Mutating a minibinder against the ribosomal silencing factor RsfS

A tryptophan on a β-strand is the landmark of this site on RsfS, the bacterial ribosomal silencing factor. Around it lie neighbouring strands, a serine-bearing loop and a helical stretch. Every binding call here comes from a computed assessment of a modelled structure, and nothing was measured.

The target sequence: MEERELLRKIIGLLDDKKGEDIVAFKINEVSSLADYILICTANSEVHARALAETLIEEMKKKGVSYIAVEGKENSQWICVDYGEIIVHIMTAASREFYHLESIWGACEKITSESIDVGK

The starting minibinder, 93 residues long: SEKEKNRRKARELRKLIEEFEKEEGIELDPKDVEFILSVYEKRGSKEVFLMQMRAAVVKALREKYKDTSEEAIKEYQEKFNKLKEKLEKVLNQ

This is the structural model for those sequences.
């Protein structure tokens, strides 16, 4: 599955489950850690866990397994690493506190409005 | 003083990363390592540092062994966890 198509599916899943302020940064020109960093806001730790669990389950049905998951228990910040895409699911407070977006601020930004969802 | 603490810790973290590279026979992408350490010096966030380091280490191990099976990935994560324990001792000082 192409990384752009994978990104679209992940964004769609998170949006369907009421993930908010979904943004991705195309980082492949400045880093080899991944092609995309995706950040999504959850309204609570319980919601963050539910988003992560749904993401993992639905991606597995599509034949895509995660490489690593961090922060799943009692966390305001859950990371699901798919290799080419690293997904951060965060409460609003943790998202503001860690400022992950400022790390990648100069990179191309992709939102749910700018990605071709629903094709 | 916090900035000086972060710089001192970054130097110690780099040493641990270099020791891990020698032990495992890998080379993390120097561009990624420099970036990760510079972010830590600026912000002092151990959580951001460890999250970025995990990605770098697992990627390098996958490239070395060319095995992407679930069992292999678990082994790569276990190797990172050993490094993580050492990194946390510095980060928590």
């Amino acid at each position: 599955m192409e990384e752009r198509e994978l990104l679209r599916k992940i964004i769609g899943l998170l949006d369907d489950k009421k993930g908010e302020d979904i943004v991705a940064f195309k980082i492949n020109e400045v880093s080899s850690l991944a092609d995309y960093i995706l950040i999504c806001t959850a309204n609570s730790e319980v919601h963050a866990r539910a988003l992560a669990e749904t993401l993992i389950e639905e991606m597995k049905k599509k034949g895509v397994s995660y490489i690593a998951v961090e922060g799943k228990e009692n966390s305001q910040w859950i990371c699901v690493d798919y290799g080419e895409i690293i997904v951060h699911i965060m409460t609003a407070a943790s998202r503001e506190f860690y400022h992950l977006e400022s790390i990648w601020g100069a990179c191309e930004k992709i939102t749910s409005e700018s990605i071709d969802v629903g094709k | 003083s916090e900035k000086e603490k972060n710089r001192r810790k970054a130097r110690e973290l780099r040493k641990l990363i270099e020791e891990f590279e020698k032990e495992e026979g890998i080379e993390l992408d120097p561009k990624d390592v420099e970036f990760i350490l510079s972010v830590y010096e600026k912000r002092g966030s151990k959580e951001v540092f460890l999250m970025q380091m995990r990605a770098a280490v697992v990627k390098a191990l996958r490239e070395k062994y060319k095995d992407t099976s679930e069992e292999a990935i678990k082994e790569y994560q276990e190797k990172f966890n050993k490094l993580k324990e050492k990194l946390e001792k510095v980060l928590n000082q």

The first round combined D32→P + R62→M. D32, on binder helix 2, hydrogen-bonded to target S31 and S32 and lay against L33, while binder R62, on helix 3, rested on target I67. In the prediction, the variant behaved as a severely compromised binder. It could not be placed reliably on the target. Proline cannot make aspartate's hydrogen bonds, though either mutation may have done the damage.

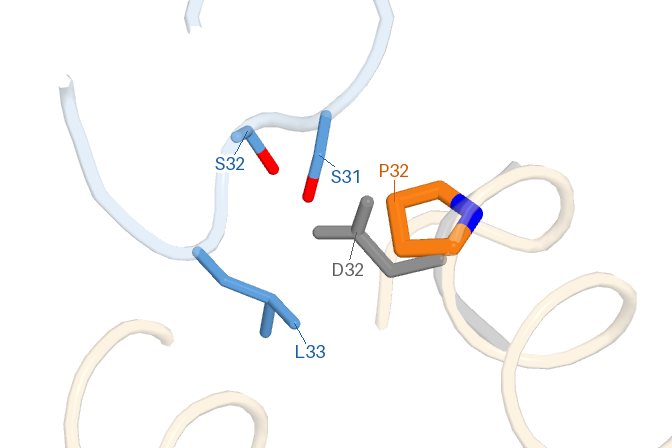
D32→P overlaid on the earlier pose, with the old side chain gray, the new one orange, and target S31, S32 and L33 blue. Only one of the repeated predictions is pictured each time, with dashes for its possible hydrogen bonds; only those that persist from model to model count as bonds in the text.

Round 2 changed the same loop-binding aspartate alone, with D32→I. The call was that predicted binding went sharply down. No dependable complex emerged. Isoleucine offers packing but no polar group, so the hydrogen bonds to the target's serines were probably what mattered.

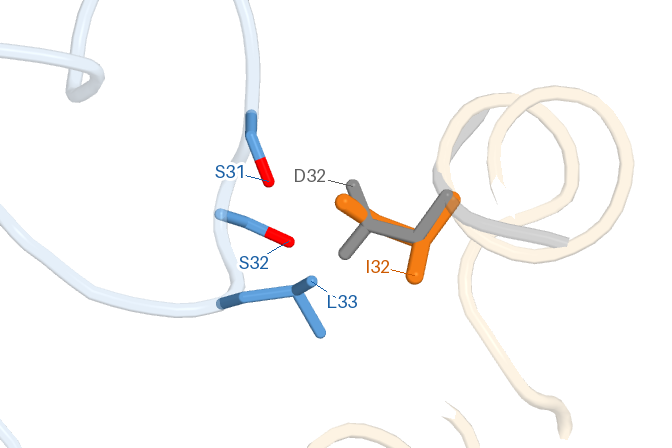
D32→I overlaid on the earlier pose, beside target S31, S32 and L33.

Round 3 tried E47→W on helix 3, where the glutamate lay against target W77, the landmark tryptophan, and Y98. For this variant, predicted affinity fell relative to the best design so far. Its position on the target was uncertain, but an indole may simply be too bulky beside those two rings.

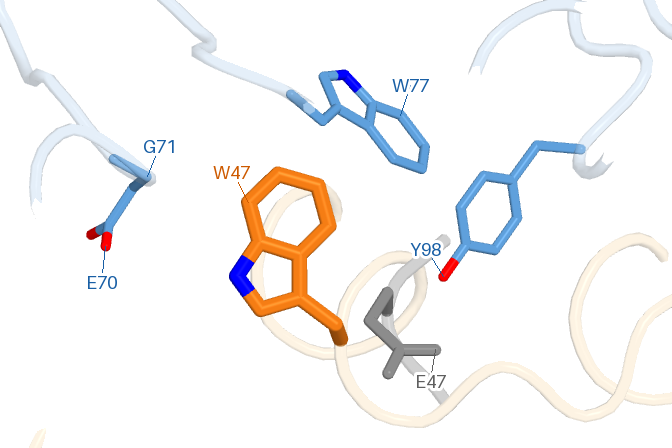
E47→W with target E70, G71, W77 and Y98.

Round 4 made Q52→Y + A55→Y, both on helix 3. Q52 had only grazed target L33 and W104, and A55 had just reached target L33, D81 and I86. The pair was computed to be an affinity-neutral change and was not kept. Y52 settled against target L33 and W104, and Y55 against target C79, D81 and I86. However, binder R43 stopped packing against target H99 and binder Q77 left target A68, so gains and losses may have cancelled.

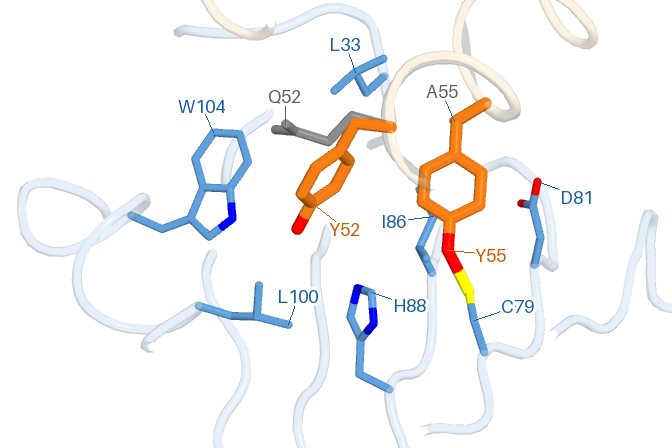
Q52→Y + A55→Y among target L33, C79, D81, I86 and W104.

Round 5 returned to the glutamate beside target W77 and Y98, with E47→R. The variant was predicted to behave as a weaker binder. There was no trustworthy arrangement to inspect. Arginine and tryptophan are both larger than glutamate and both remove its negative charge, so size or charge could account for the two results.

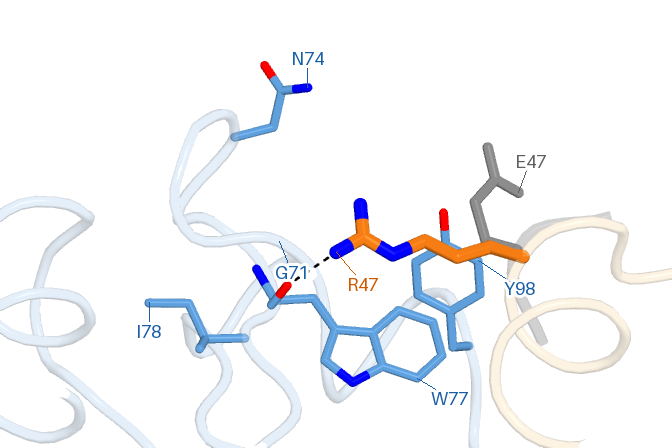
E47→R near target G71, N74, W77, I78 and Y98.

Round 6 shortened the binder's own E70, on helix 4, with E70→D. The glutamate had only brushed target S65. Here the call was that predicted binding went down. The complex was poorly defined, and so faint a contact does not explain the loss.

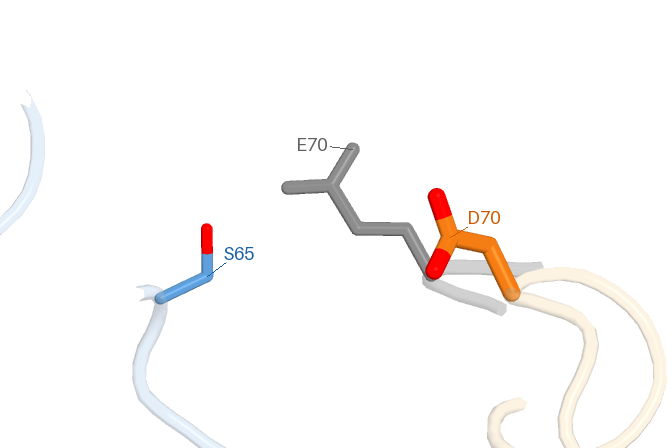
Binder E70→D beside target S65.

Round 7 paired D32→L + R54→Y. D32 held the target's serine loop, and R54, on helix 3, formed a salt bridge with target E70. Expected affinity fell against the best design so far. No binding mode could be trusted. Both mutations removed a charged group with a polar partner, and the result agrees with the earlier losses at position 32, but the tyrosine's share cannot be separated out.

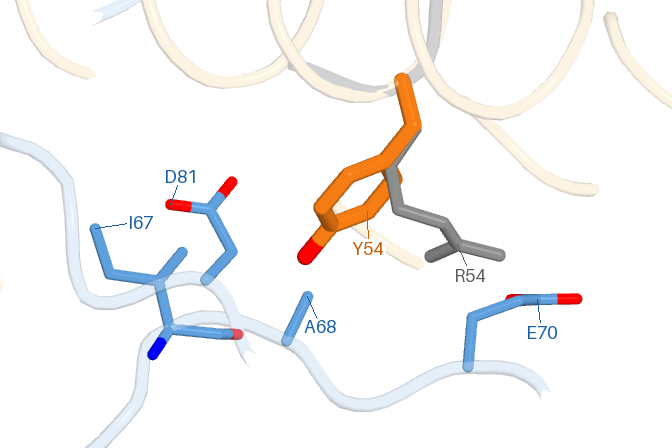
R54→Y overlaid on the earlier pose, with target I67, A68, E70 and D81.

Round 8 tested A56→L on helix 3, where the alanine lightly touched target L33. In the modelled complex this was an affinity-reducing change, so the starting design still stood. The variant's placement was unreliable. Perhaps there is room for a methyl group here and little more.

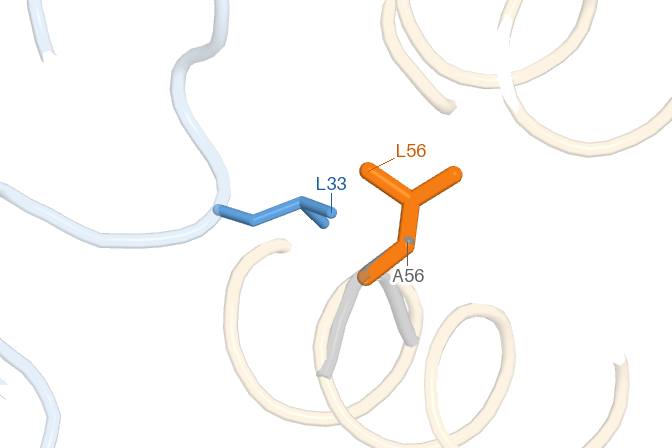
A56→L overlaid on the earlier pose, next to target L33.

Round 9 made A55→I, at the neighbouring alanine that just reached target L33, D81 and I86. The variant behaved as a greatly improved binder in the prediction and became the best design so far. I55 packed against target L33 and I86, although binder Q77 lost its contact with target A68. The branched side chain probably filled a hydrophobic gap between the target's loop and sheet. Tyrosine had brought no net gain here, perhaps because its shape suited the gap less well or because Q52→Y offset it.

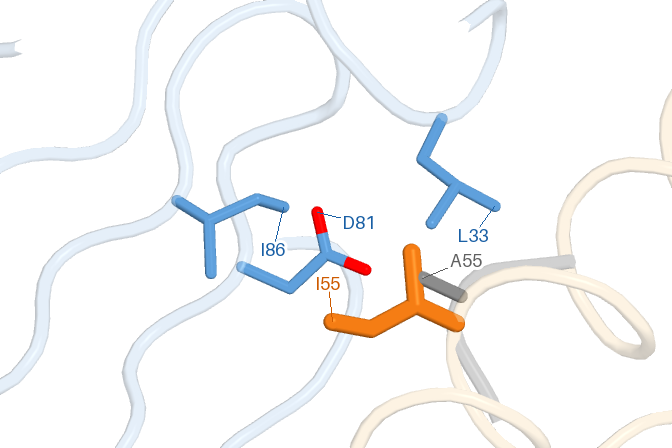
A55→I with target L33, D81 and I86.

Round 10 added F35→H + E75→L. F35, on helix 2, lay against target I103 and W104, while E75, on helix 4, had no lasting contact with the target. The call was that predicted binding went up, and both mutations were carried forward. H35 kept the same two partners and L75 gained none, so the contacts do not explain the improvement. Leucine might stabilize helix 4, but neither mutation was tested alone.

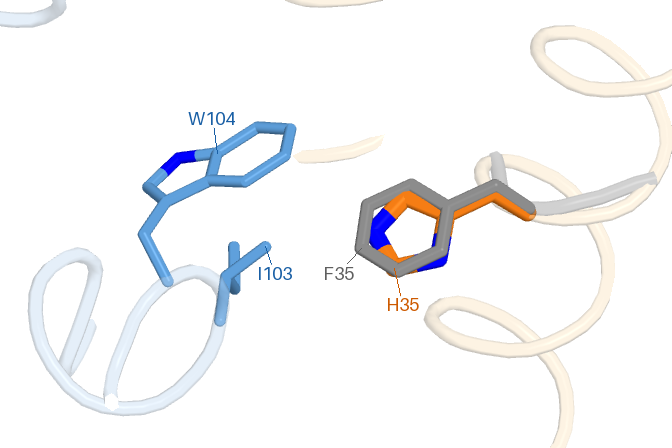
F35→H beside target I103 and W104.

Round 11 tried A56→W + K59→Q on helix 3. A56 sat near target L33, and K59 lay along target S32 and L33. Predicted affinity fell steeply relative to the best design so far. The model gave no convincing complex. Crowding by tryptophan would fit the leucine result at position 56, though losing the lysine may also have contributed.

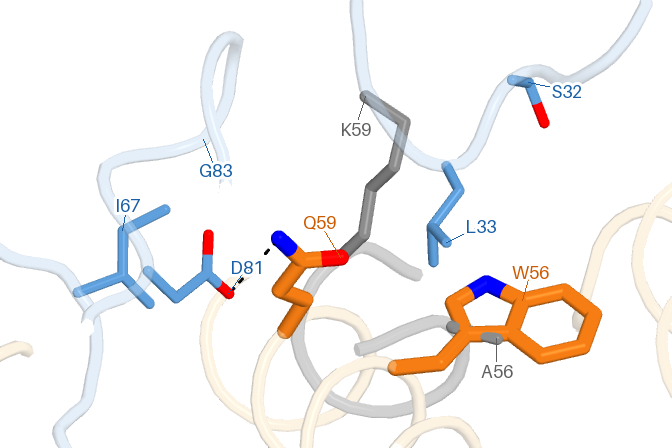
A56→W + K59→Q with target S32, L33, I67, D81 and G83.

Round 12 made E34→D on helix 2, at a residue with no consistent target partner. This was modelled as an affinity-neutral change and was left behind. D34 likewise stayed clear of the target, which probably explains the tolerance. Binder H35 lost touch with target I103 at no evident cost.

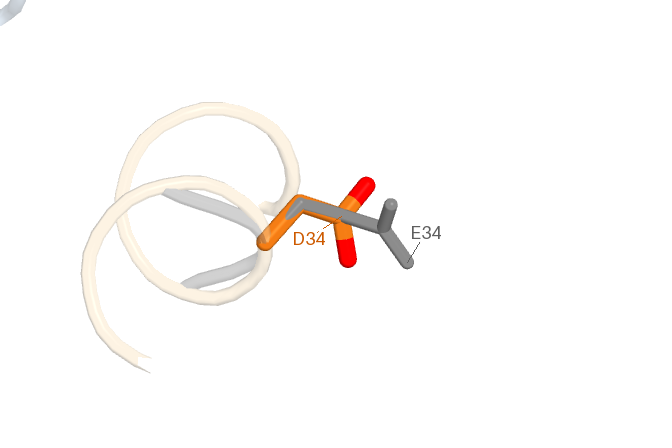
E34→D, with no target residue near enough to draw.

Round 13 combined H35→L + V39→A on helix 2. H35 touched target I103 and W104, and V39 touched target I103. In the prediction, the variant behaved as a binder equivalent to the best design so far, and it was not adopted. L35 retained only target W104, and A39 still reached target I103. Binder R43 exchanged its hydrogen bonds to target Y98, H99 and S102 for one to the backbone of target F97. This patch may tolerate different side chains, or the two mutations may have offset each other.

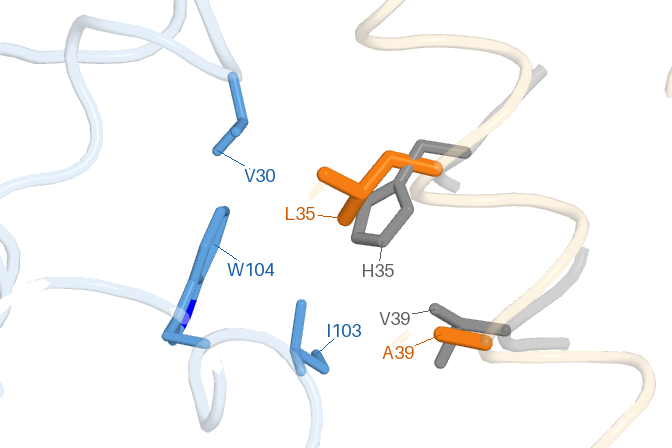
H35→L + V39→A with target V30, I103 and W104.

Round 14 tested R43→K on helix 2. The arginine hydrogen-bonded to the backbone of target Y98 and H99 and to target S102, and it leaned on target H99 and I103. The computed call was that binding went down. K43 kept only the bond to target S102. Since the charge was unchanged, the likely loss was the guanidinium group, which can donate hydrogen bonds to several spread-out acceptors and offers a flat face for packing.

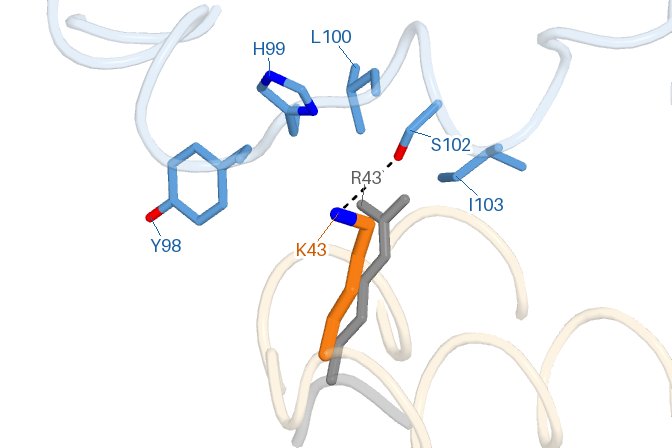
R43→K with target Y98, H99, L100, S102 and I103.

Round 15 made I73→N on helix 4, where the isoleucine rested on target I67. For this variant predicted affinity rose, and it became the best design so far. N73 still touched target I67, while binder D32 stopped packing against target S32. The contacts give no clear reason for the gain, though a polar residue may sit more comfortably if this spot is partly exposed to water.

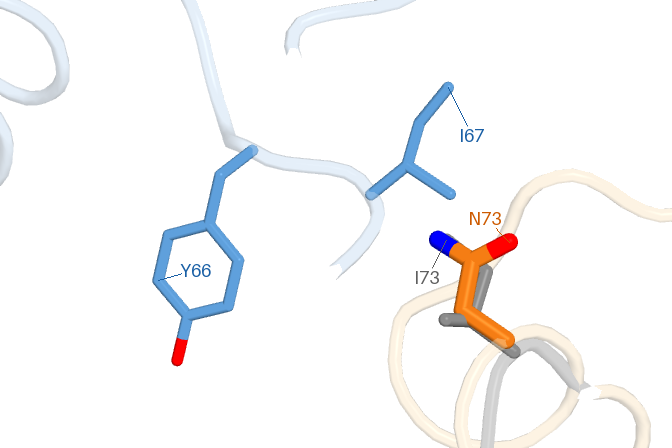
I73→N beside target Y66 and I67.

Round 16 changed another binder residue resting on target I67, with R62→L. This was predicted to be a strongly affinity-reducing change. The binder had no well-defined position afterwards. Leucine ought to suit an isoleucine neighbour, so arginine's reach or charge probably matters beyond simple packing. That suggests R62→M could have contributed to the loss in the first round.

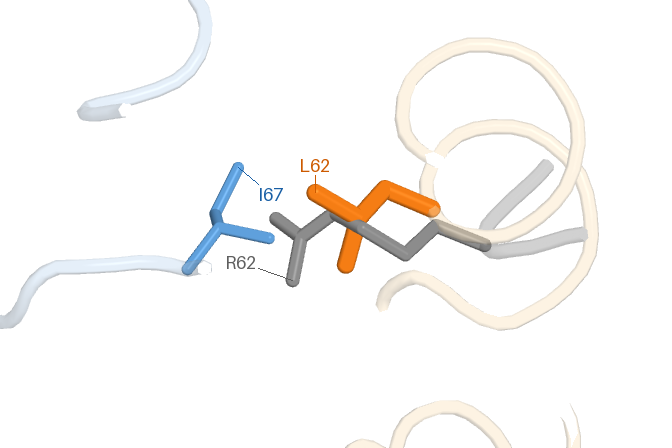
R62→L overlaid on the earlier pose, beside target I67.

Round 17 combined H35→L + M51→N. H35 lay against target I103 and W104, and M51, on helix 3, against target W77 and C79. The variant was predicted to behave as an improved binder, and both mutations were kept. L35 touched target W104, while N51 stayed on target W77 and gained a hydrogen bond to target E70. Binder D29 and D32 picked up packing against target S32, as did binder R54 against target D81, although D32 lost its bond to that serine's side chain. An amide able to meet both the ring and the carboxylate is a plausible source of the gain, but neither mutation was isolated.

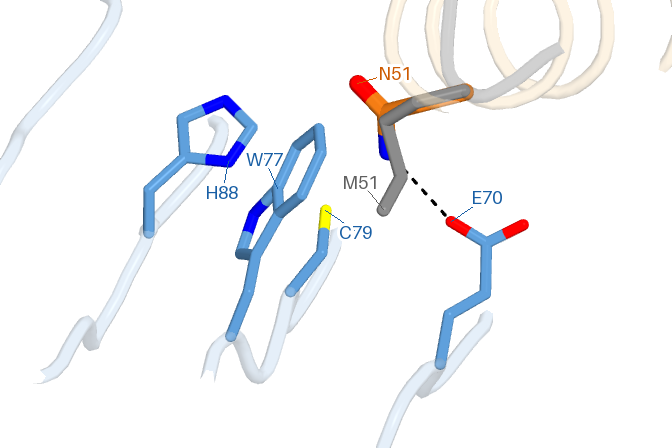
M51→N with target E70, W77, C79 and H88.

That variant was the best overall, carrying F35→L + M51→N + A55→I + I73→N + E75→L. It was predicted to bind far better than the start, and its interface was modelled with confidence.

Its sequence: SEKEKNRRKARELRKLIEEFEKEEGIELDPKDVELILSVYEKRGSKEVFLNQMRIAVVKALREKYKDTSEEANKLYQEKFNKLKEKLEKVLNQ

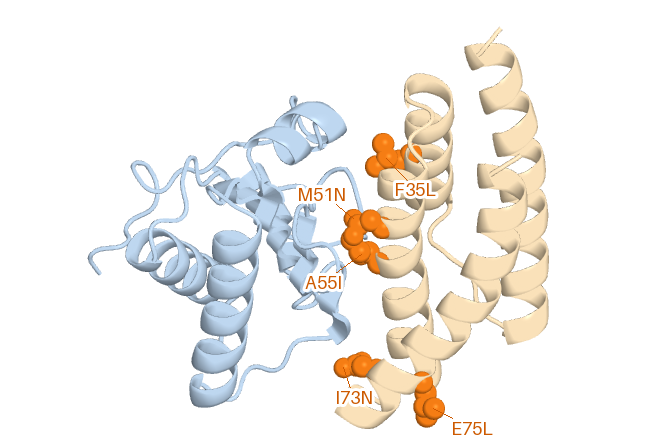
The whole final complex, with the target pale blue, the binder pale orange, and side chains that differ from the start as orange spheres.

Across the target's sheet, the predictions favor a binder helix 3 that mixes hydrophobic and polar side chains. The clearest preference is for isoleucine at position 55, between target L33 and I86. In the best design, binder V48 sat against target W77, Y98 and L100, binder N51 hydrogen-bonded to target E70, and binder R54 formed salt bridges with target E70 and D81, although none of those three binder positions was varied alone.

Around that centre, the predictions favor aspartate at binder position 32 for the target's serine loop, arginine at 43 for the backbone of target Y98 and H99, and arginine at 62 with asparagine at 73 beside target I67. Binder position 35 looks more permissive, since phenylalanine, histidine and leucine all reached target W104. The changes they disfavor in the binder are nonpolar residues at 32, larger side chains at 47 or 56, lysine at 43, leucine at 62 and aspartate at 70. A light contact does not always mean spare room: an aliphatic side chain that outgrew alanine raised predicted binding at 55 and lowered it at 56.